Q: The target is the flagellar export chaperone FliS from a Chloroflexota bacterium.

Target sequence: MAPVPYYAYARAQATTSSQAELAVLLYRGAVRFAAKARIQLSSRDLEGTHKSLLRAQEVLVELMIGFKPGSDQFSQDLFGLHNYIYERLYEANIRKDVAPLDEALRHLRELLETWESISLPPSARPAAASVVSIDRHC

Starting minibinder: MSEVSKFLLSAKANPKLFKKFLEFLESKGDHTEEEVEEFAKENGMDEEIALMLFKLYKRLRGR

Structure prediction before any mutation:
């Protein structure tokens, strides 16, 4: 069974959540994969590093698709930043180099932290019946 | 970079304000640039940043 691409998962979840939460999920995924790669690179797990960085790069492609540049300067600057981060991840993967990876992580963590701080949290509403109606007593 | 940096800096300085703004954007009904400008004035939010975020939000919704 092939794993579901992270973007498809995040997008399906966003159909029940705000578009701002889609952005958070994408940044969170990118940070998670890049941070995993960072640990793997420090452990000299080059195959794991490669796979984790490819996943992070895929998320950056989805960010660039979701944040297409328009005529305004902000959308153009944001697209450029996403592309820069993608290039840093690509370079880290090709060279197995921690320096561009750490630079990419710094940008991604700043973006994630900011978006999380201003995004609506997932609703605190009671879970749908399917979530709590598990045949165990819970 | 400088527009993204302005956004990041402003949002970090007052995350509660930006959270309130996103709640406004996600409320029912269509929003106009004039409504966004009015929200910004009423809440002390930079109008240029509010309009910028509004345009970004519309693009995320699939425009």
């Amino acid at each position: 069974m092939a794993p579901v691409p992270y973007y498809a998962y995040a997008r399906a979840q966003a159909t029940t959540s705000s578009q701002a939460e889609l952005a958070v999920l994408l940044y969170r995924g990118a940070v998670r994969f890049a941070a995993k790669a960072r640990i793997q690179l420090s452990s000299r797990d080059l195959e794991g590093t490669h796979k984790s960085l490819l996943r992070a790069q895929e998320v950056l492609v989805e960010l660039m698709i979701g944040f297409k540049p328009g005529s305004d300067q902000f959308s153009q600057d944001l697209f450029g930043l996403h592309n820069y981060i993608y290039e840093r991840l690509y370079e880290a993967n090709i060279r197995k180099d921690v320096a561009p990876l750490d630079e990419a992580l710094r940008h991604l963590r700043e973006l994630l932290e900011t978006w999380e701080s201003i995004s609506l949290p997932p609703s605190a509403r009671p879970a749908a019946a399917s979530v709590v109606s598990i045949d165990r007593h819970c | 970079m400088s527009e993204v940096s302005k956004f990041l800096l402003s949002a970090k300085a007052n995350p509660k304000l930006f959270k309130k703004f996103l709640e406004f954007l996600e409320s029912k009904g269509d929003h106009t640039e004039e409504e966004v400008e009015e929200f910004a004035k009423e809440n002390g939010m930079d109008e240029e940043i509010a309009l910028m975020l509004f345009k970004l939000y519309k693009r995320l919704r699939g425009r």

A: Every structure and outcome here reflects a computed view of the interface, not a laboratory measurement.

Q: Is the S2N+P15V variant predicted to bind more tightly than the starting design?

A: No, less tightly. In the starting binder, loop residue Ser2 grazes target Asp77, and Pro15 in helix 2 rests against target Ser117. The variant cannot be placed reliably, so its contacts are unknown and neither edit can be singled out.

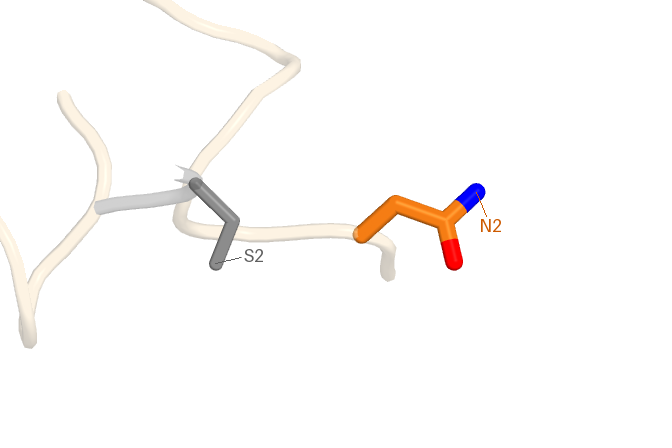
S2N is overlaid on the earlier pose, old side chain gray and new orange, with no target residue (otherwise blue) near enough to draw. Only one of the repeated predictions is pictured each time, with dashes for its possible hydrogen bonds; the text follows the consensus of the predictions, so the two can differ.

Q: Does K19P+L56F improve predicted binding, or is it a liability?

A: It's a liability. Binder Lys19 lies against target Ile118, while Leu56 in helix 4 nestles among target Phe67, Phe74, Leu78 and Trp115. The variant's placement is uncertain. Proline may disrupt helix 2, though the pair hides each edit's share.

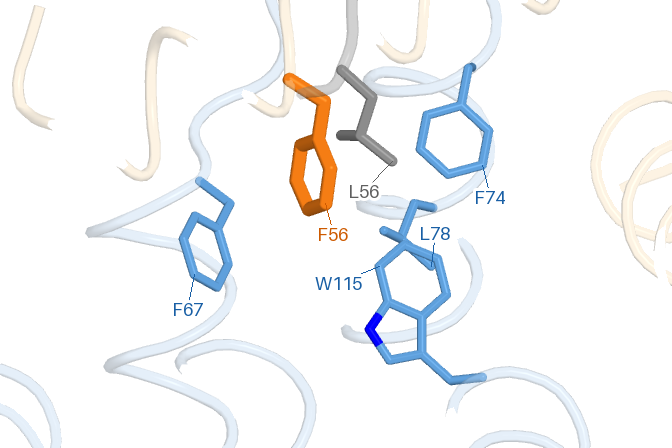
L56F is shown with target Phe67, Phe74, Leu78 and Trp115.

Q: How would modelled binding shift if the binder took on E26D?

A: It would probably not shift. Glu26 in binder helix 2 hydrogen-bonds to target Ser18. The shorter aspartate still touches that serine but loses the bond, which therefore seems dispensable. The starting design remains the incumbent.

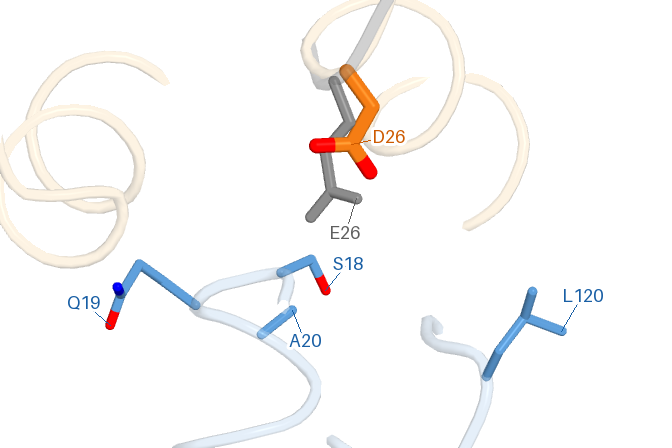
E26D is shown with target Ser18, Gln19, Ala20 and Leu120.

Q: Is the E23K+R59Y variant expected to bind more tightly than the incumbent?

A: No, less tightly. Binder Glu23 in helix 2 meets target Leu120, and binder Arg59 in helix 4 hydrogen-bonds to the backbone of target Lys68. Either the charge reversal or the loss of arginine could matter, but there is no dependable pose to explain the result.

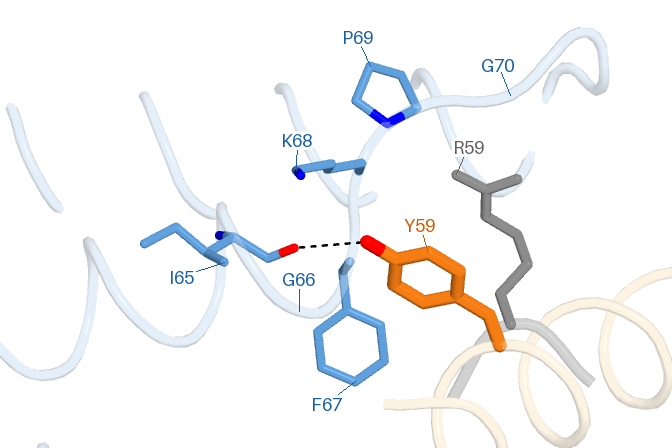
R59Y appears beside the target stretch from Ile65 to Gly70.

Q: Does L8W+K19R help computed binding, or is it a liability?

A: It's a liability. Leu8 in binder helix 1 fits against target Glu110, Leu111 and Thr114, and binder Lys19 against target Ile118. The new contacts are unresolved. Tryptophan may be too bulky, but this variant does not isolate it.

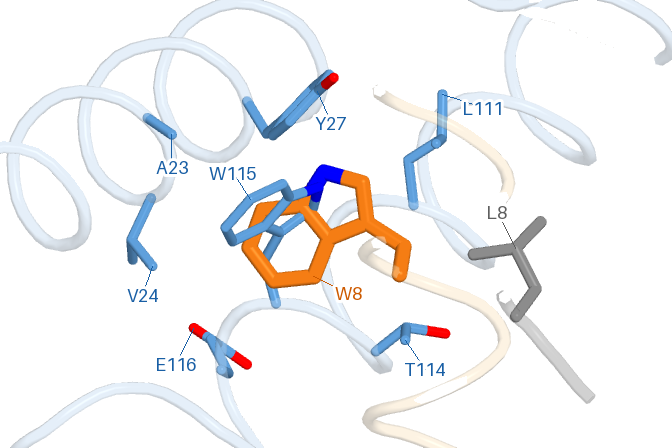
L8W is overlaid on the earlier pose, with target residues including Tyr27, Leu111, Thr114 and Trp115.

Q: How would predicted binding shift with L56S?

A: It would likely weaken. No clear binding arrangement emerges. A small, polar serine presumably cannot cover the target's hydrophobic patch of Phe67, Phe74, Leu78 and Trp115 as leucine does.

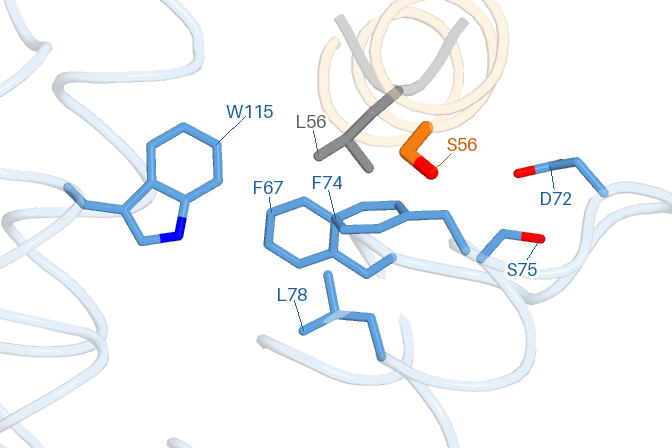
L56S is shown with target residues including Phe67, Phe74, Leu78 and Trp115.

Q: Does the L56K variant bind more tightly than the incumbent in the predictions?

A: No, less tightly. Its position on the target is uncertain too. Lysine has more reach than serine, but would bring a charge into the same oily patch, where shedding water is probably costly.

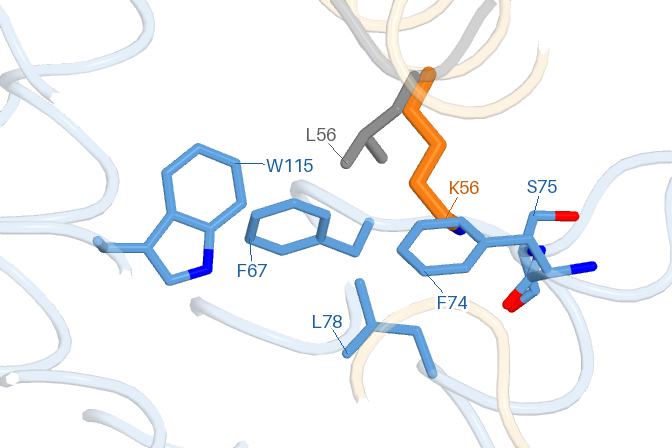
L56K is overlaid on the earlier pose beside target Phe67, Phe74, Ser75, Leu78 and Trp115.

Q: Does L8M improve modelled binding, or is it a liability?

A: It improves modelled binding and becomes the incumbent. Binder Met8 touches target Glu110, Leu111 and Thr114, just as leucine does, while binder Lys12 loses its contact and salt bridge with Glu110. The contacts don't explain the gain, though flexible methionine may fit this surface more comfortably.

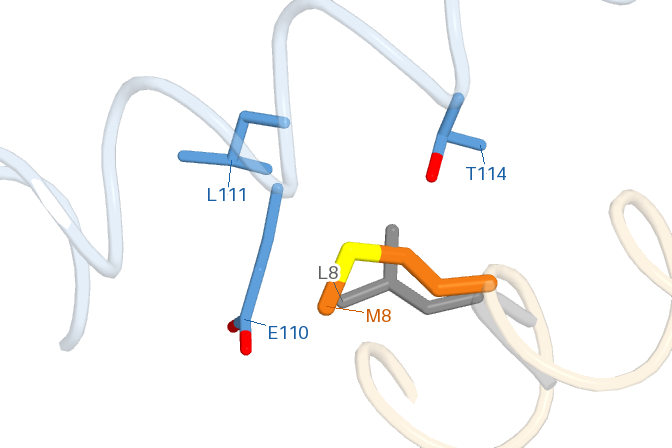
L8M is shown with target Glu110, Leu111 and Thr114.

Q: How would computed binding respond to M52E?

A: It would likely weaken a great deal. Met52 in binder helix 4 leans on target Phe74, and the variant has no trustworthy pose. A charged carboxylate is probably a poor substitute for methionine against that aromatic ring.

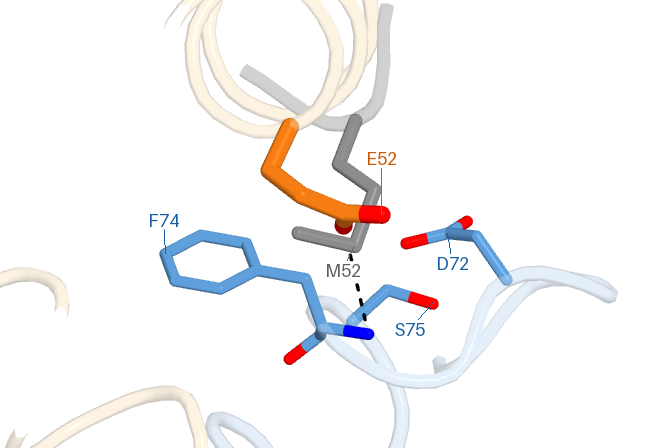
M52E appears with target Asp72, Phe74 and Ser75.

Q: Is the L22F variant predicted to bind more tightly than the incumbent?

A: No, less tightly. Leu22 in binder helix 2 touches target Ile118. Phenylalanine keeps that contact and also reaches target Trp115, so the contacts alone don't account for the loss. The rigid ring may crowd the site.

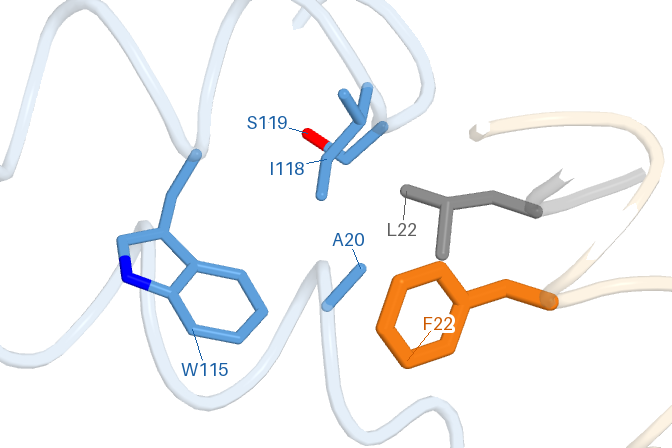
L22F is shown with target Ala20, Trp115, Ile118 and Ser119.

Q: Is R63Q expected to improve binding, or is it a liability?

A: Neither; it's neutral, and the incumbent stays. At the binder's C-terminal tip, neither arginine nor glutamine makes lasting contact with the target.

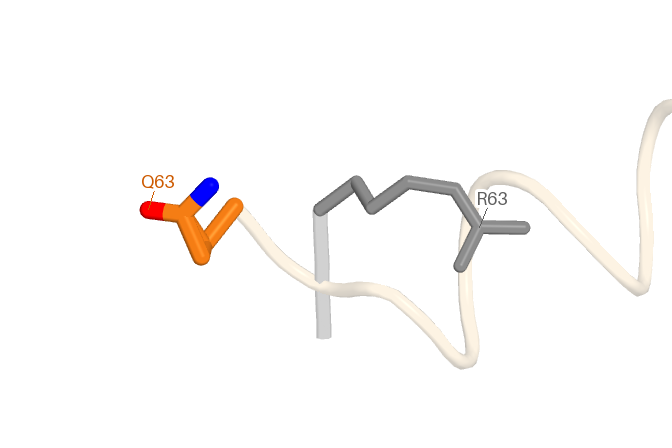
R63Q is shown with no target residue near enough to draw.

Q: How would predicted binding shift if the binder took on K55R+L56F?

A: It would probably strengthen, and both edits carry forward. Binder position 55 in helix 4 has no persistent target partner either way. Phe56 keeps target Phe67, Phe74 and Leu78 and trades Trp115 for Ser75, while binder Leu53 now reaches Phe74. An aromatic ring plausibly suits this patch, which would point to proline as the trouble in K19P+L56F, but neither pair isolates L56F.

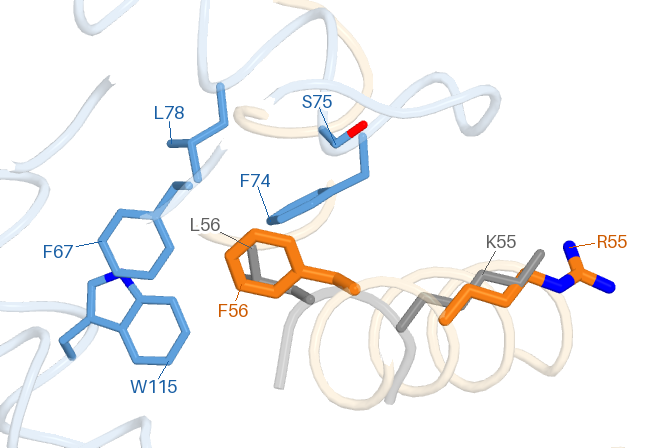
K55R+L56F is shown with target Phe67, Phe74, Ser75, Leu78 and Trp115.

Q: Is the K19R+R63Q variant modelled to bind more tightly than the incumbent?

A: Yes, more tightly, so it takes over. Binder Arg19 stays against target Ile118 and adds a hydrogen bond to the backbone of target Ser117, while binder Gln63 just brushes target Gly66. Since R63Q alone is neutral on an earlier incumbent, arginine is the likelier contributor. That also casts suspicion on tryptophan in L8W+K19R.

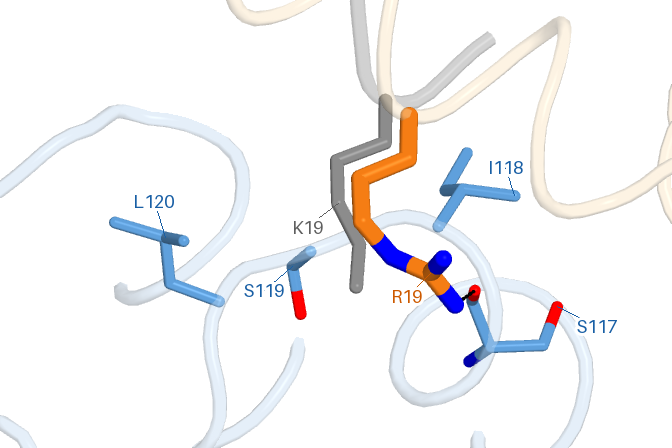
K19R appears with target Ser117, Ile118, Ser119 and Leu120.

Q: Does R59H improve predicted binding, or is it a liability?

A: It improves predicted binding greatly and is kept. In the incumbent, Arg59 hydrogen-bonds to the backbone of target Lys68 and forms a salt bridge with target Asp72. Histidine gives up the bridge, keeps the Lys68 bond, and both rests on target Gly70 and bonds to its backbone. A compact polar ring seems to match this loop, where glycine leaves the backbone accessible.

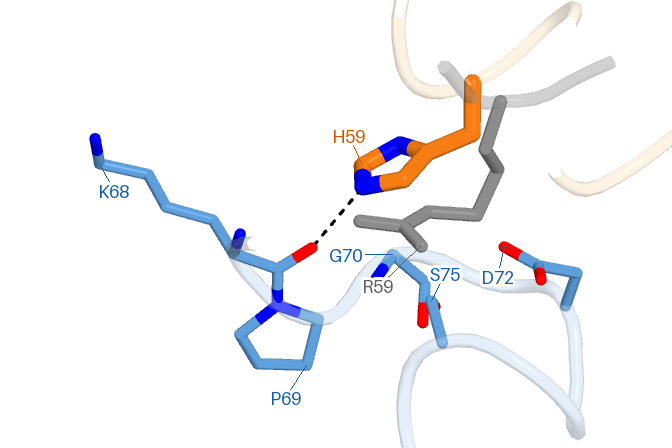
R59H is shown with target Lys68, Pro69, Gly70, Asp72 and Ser75.

Q: How would modelled binding shift with K28Q+F56K?

A: It would likely weaken sharply. Binder Lys28 sits in a loop without a regular target contact, whereas Phe56 now lies against target Phe74, Ser75 and Leu78. The variant cannot be positioned with certainty. Charge at position 56 is the likelier cause, given L56K, though K28Q may contribute.

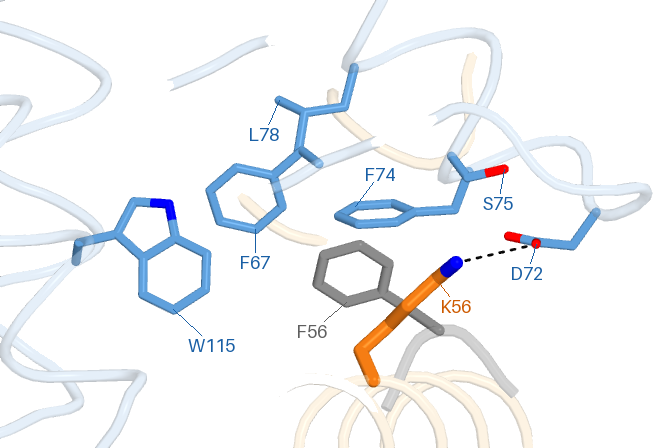
F56K appears with target residues including Phe74, Ser75 and Leu78.

Q: Is the E3Q+Y57M variant predicted to bind more tightly than the incumbent?

A: No, about as tightly, so it is not kept. In binder helix 1, Gln3 preserves glutamate's contacts with target Gln73 and Phe74, including the bond to Phe74's backbone, and its own backbone still bonds to target Asp77. In helix 4, Tyr57 only skims target Gln19, Ala20 and Trp115, whereas Met57 settles against target Thr16 and Trp115. Binder Leu22 and Glu26 also reach Thr16, with Glu26 bonding to its backbone and leaving target Ser18. The rearrangement brings no clear gain.

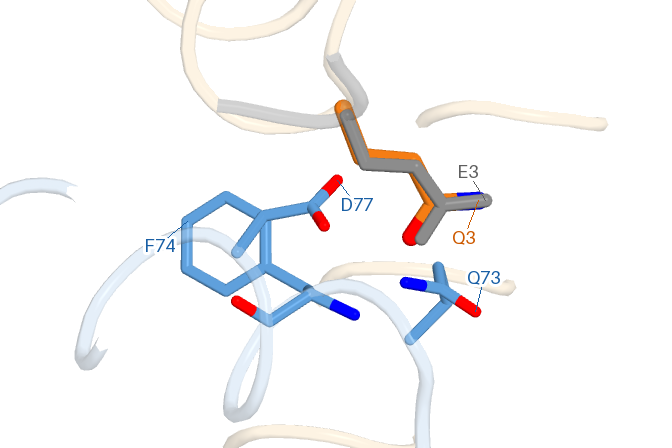
E3Q is shown with target Gln73, Phe74 and Asp77.

Q: Which design comes out best overall?

A: The one carrying L8M+K19R+K55R+L56F+R59H+R63Q. It is predicted to bind far better than the start, with a confidently modelled interface.

Its sequence: MSEVSKFMLSAKANPKLFRKFLEFLESKGDHTEEEVEEFAKENGMDEEIALMLFRFYKHLRGQ

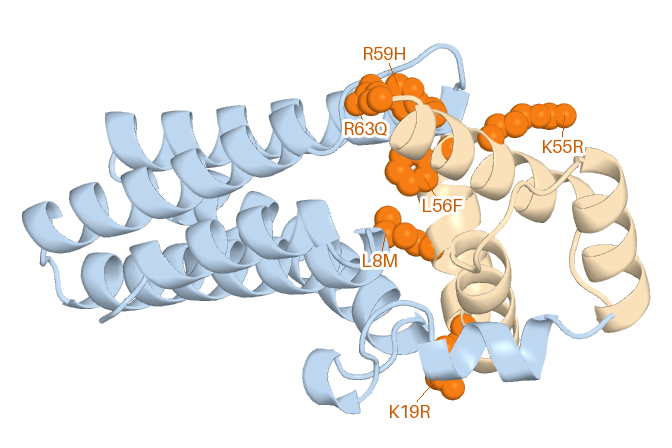
The whole final complex shows the target in pale blue and the binder in pale orange, with side chains that differ from the start as orange spheres.

Q: What does this target want from a binder?

A: The predictions favor hydrophobic cover over two areas. Binder Val4, Met52, Leu53 and Phe56 gather around target Phe74, while binder Met8, Phe18 and Leu22 follow the target helix from Glu110 to Ile118. Binder Phe7 spans both. Fit seems to count for more than bulk: methionine is preferred at position 8 and leucine over phenylalanine at 22, while 56 suits a large nonpolar side chain.

Around those areas, the predictions favor hydrogen bonds to the target's backbone, from histidine at binder position 59 and probably arginine at 19. The edits tried at 3, 26, 57 and 63 appear to matter little. The predictions argue against glutamate at 52, serine or lysine at 56 and, less certainly, tryptophan at 8 or proline at 19.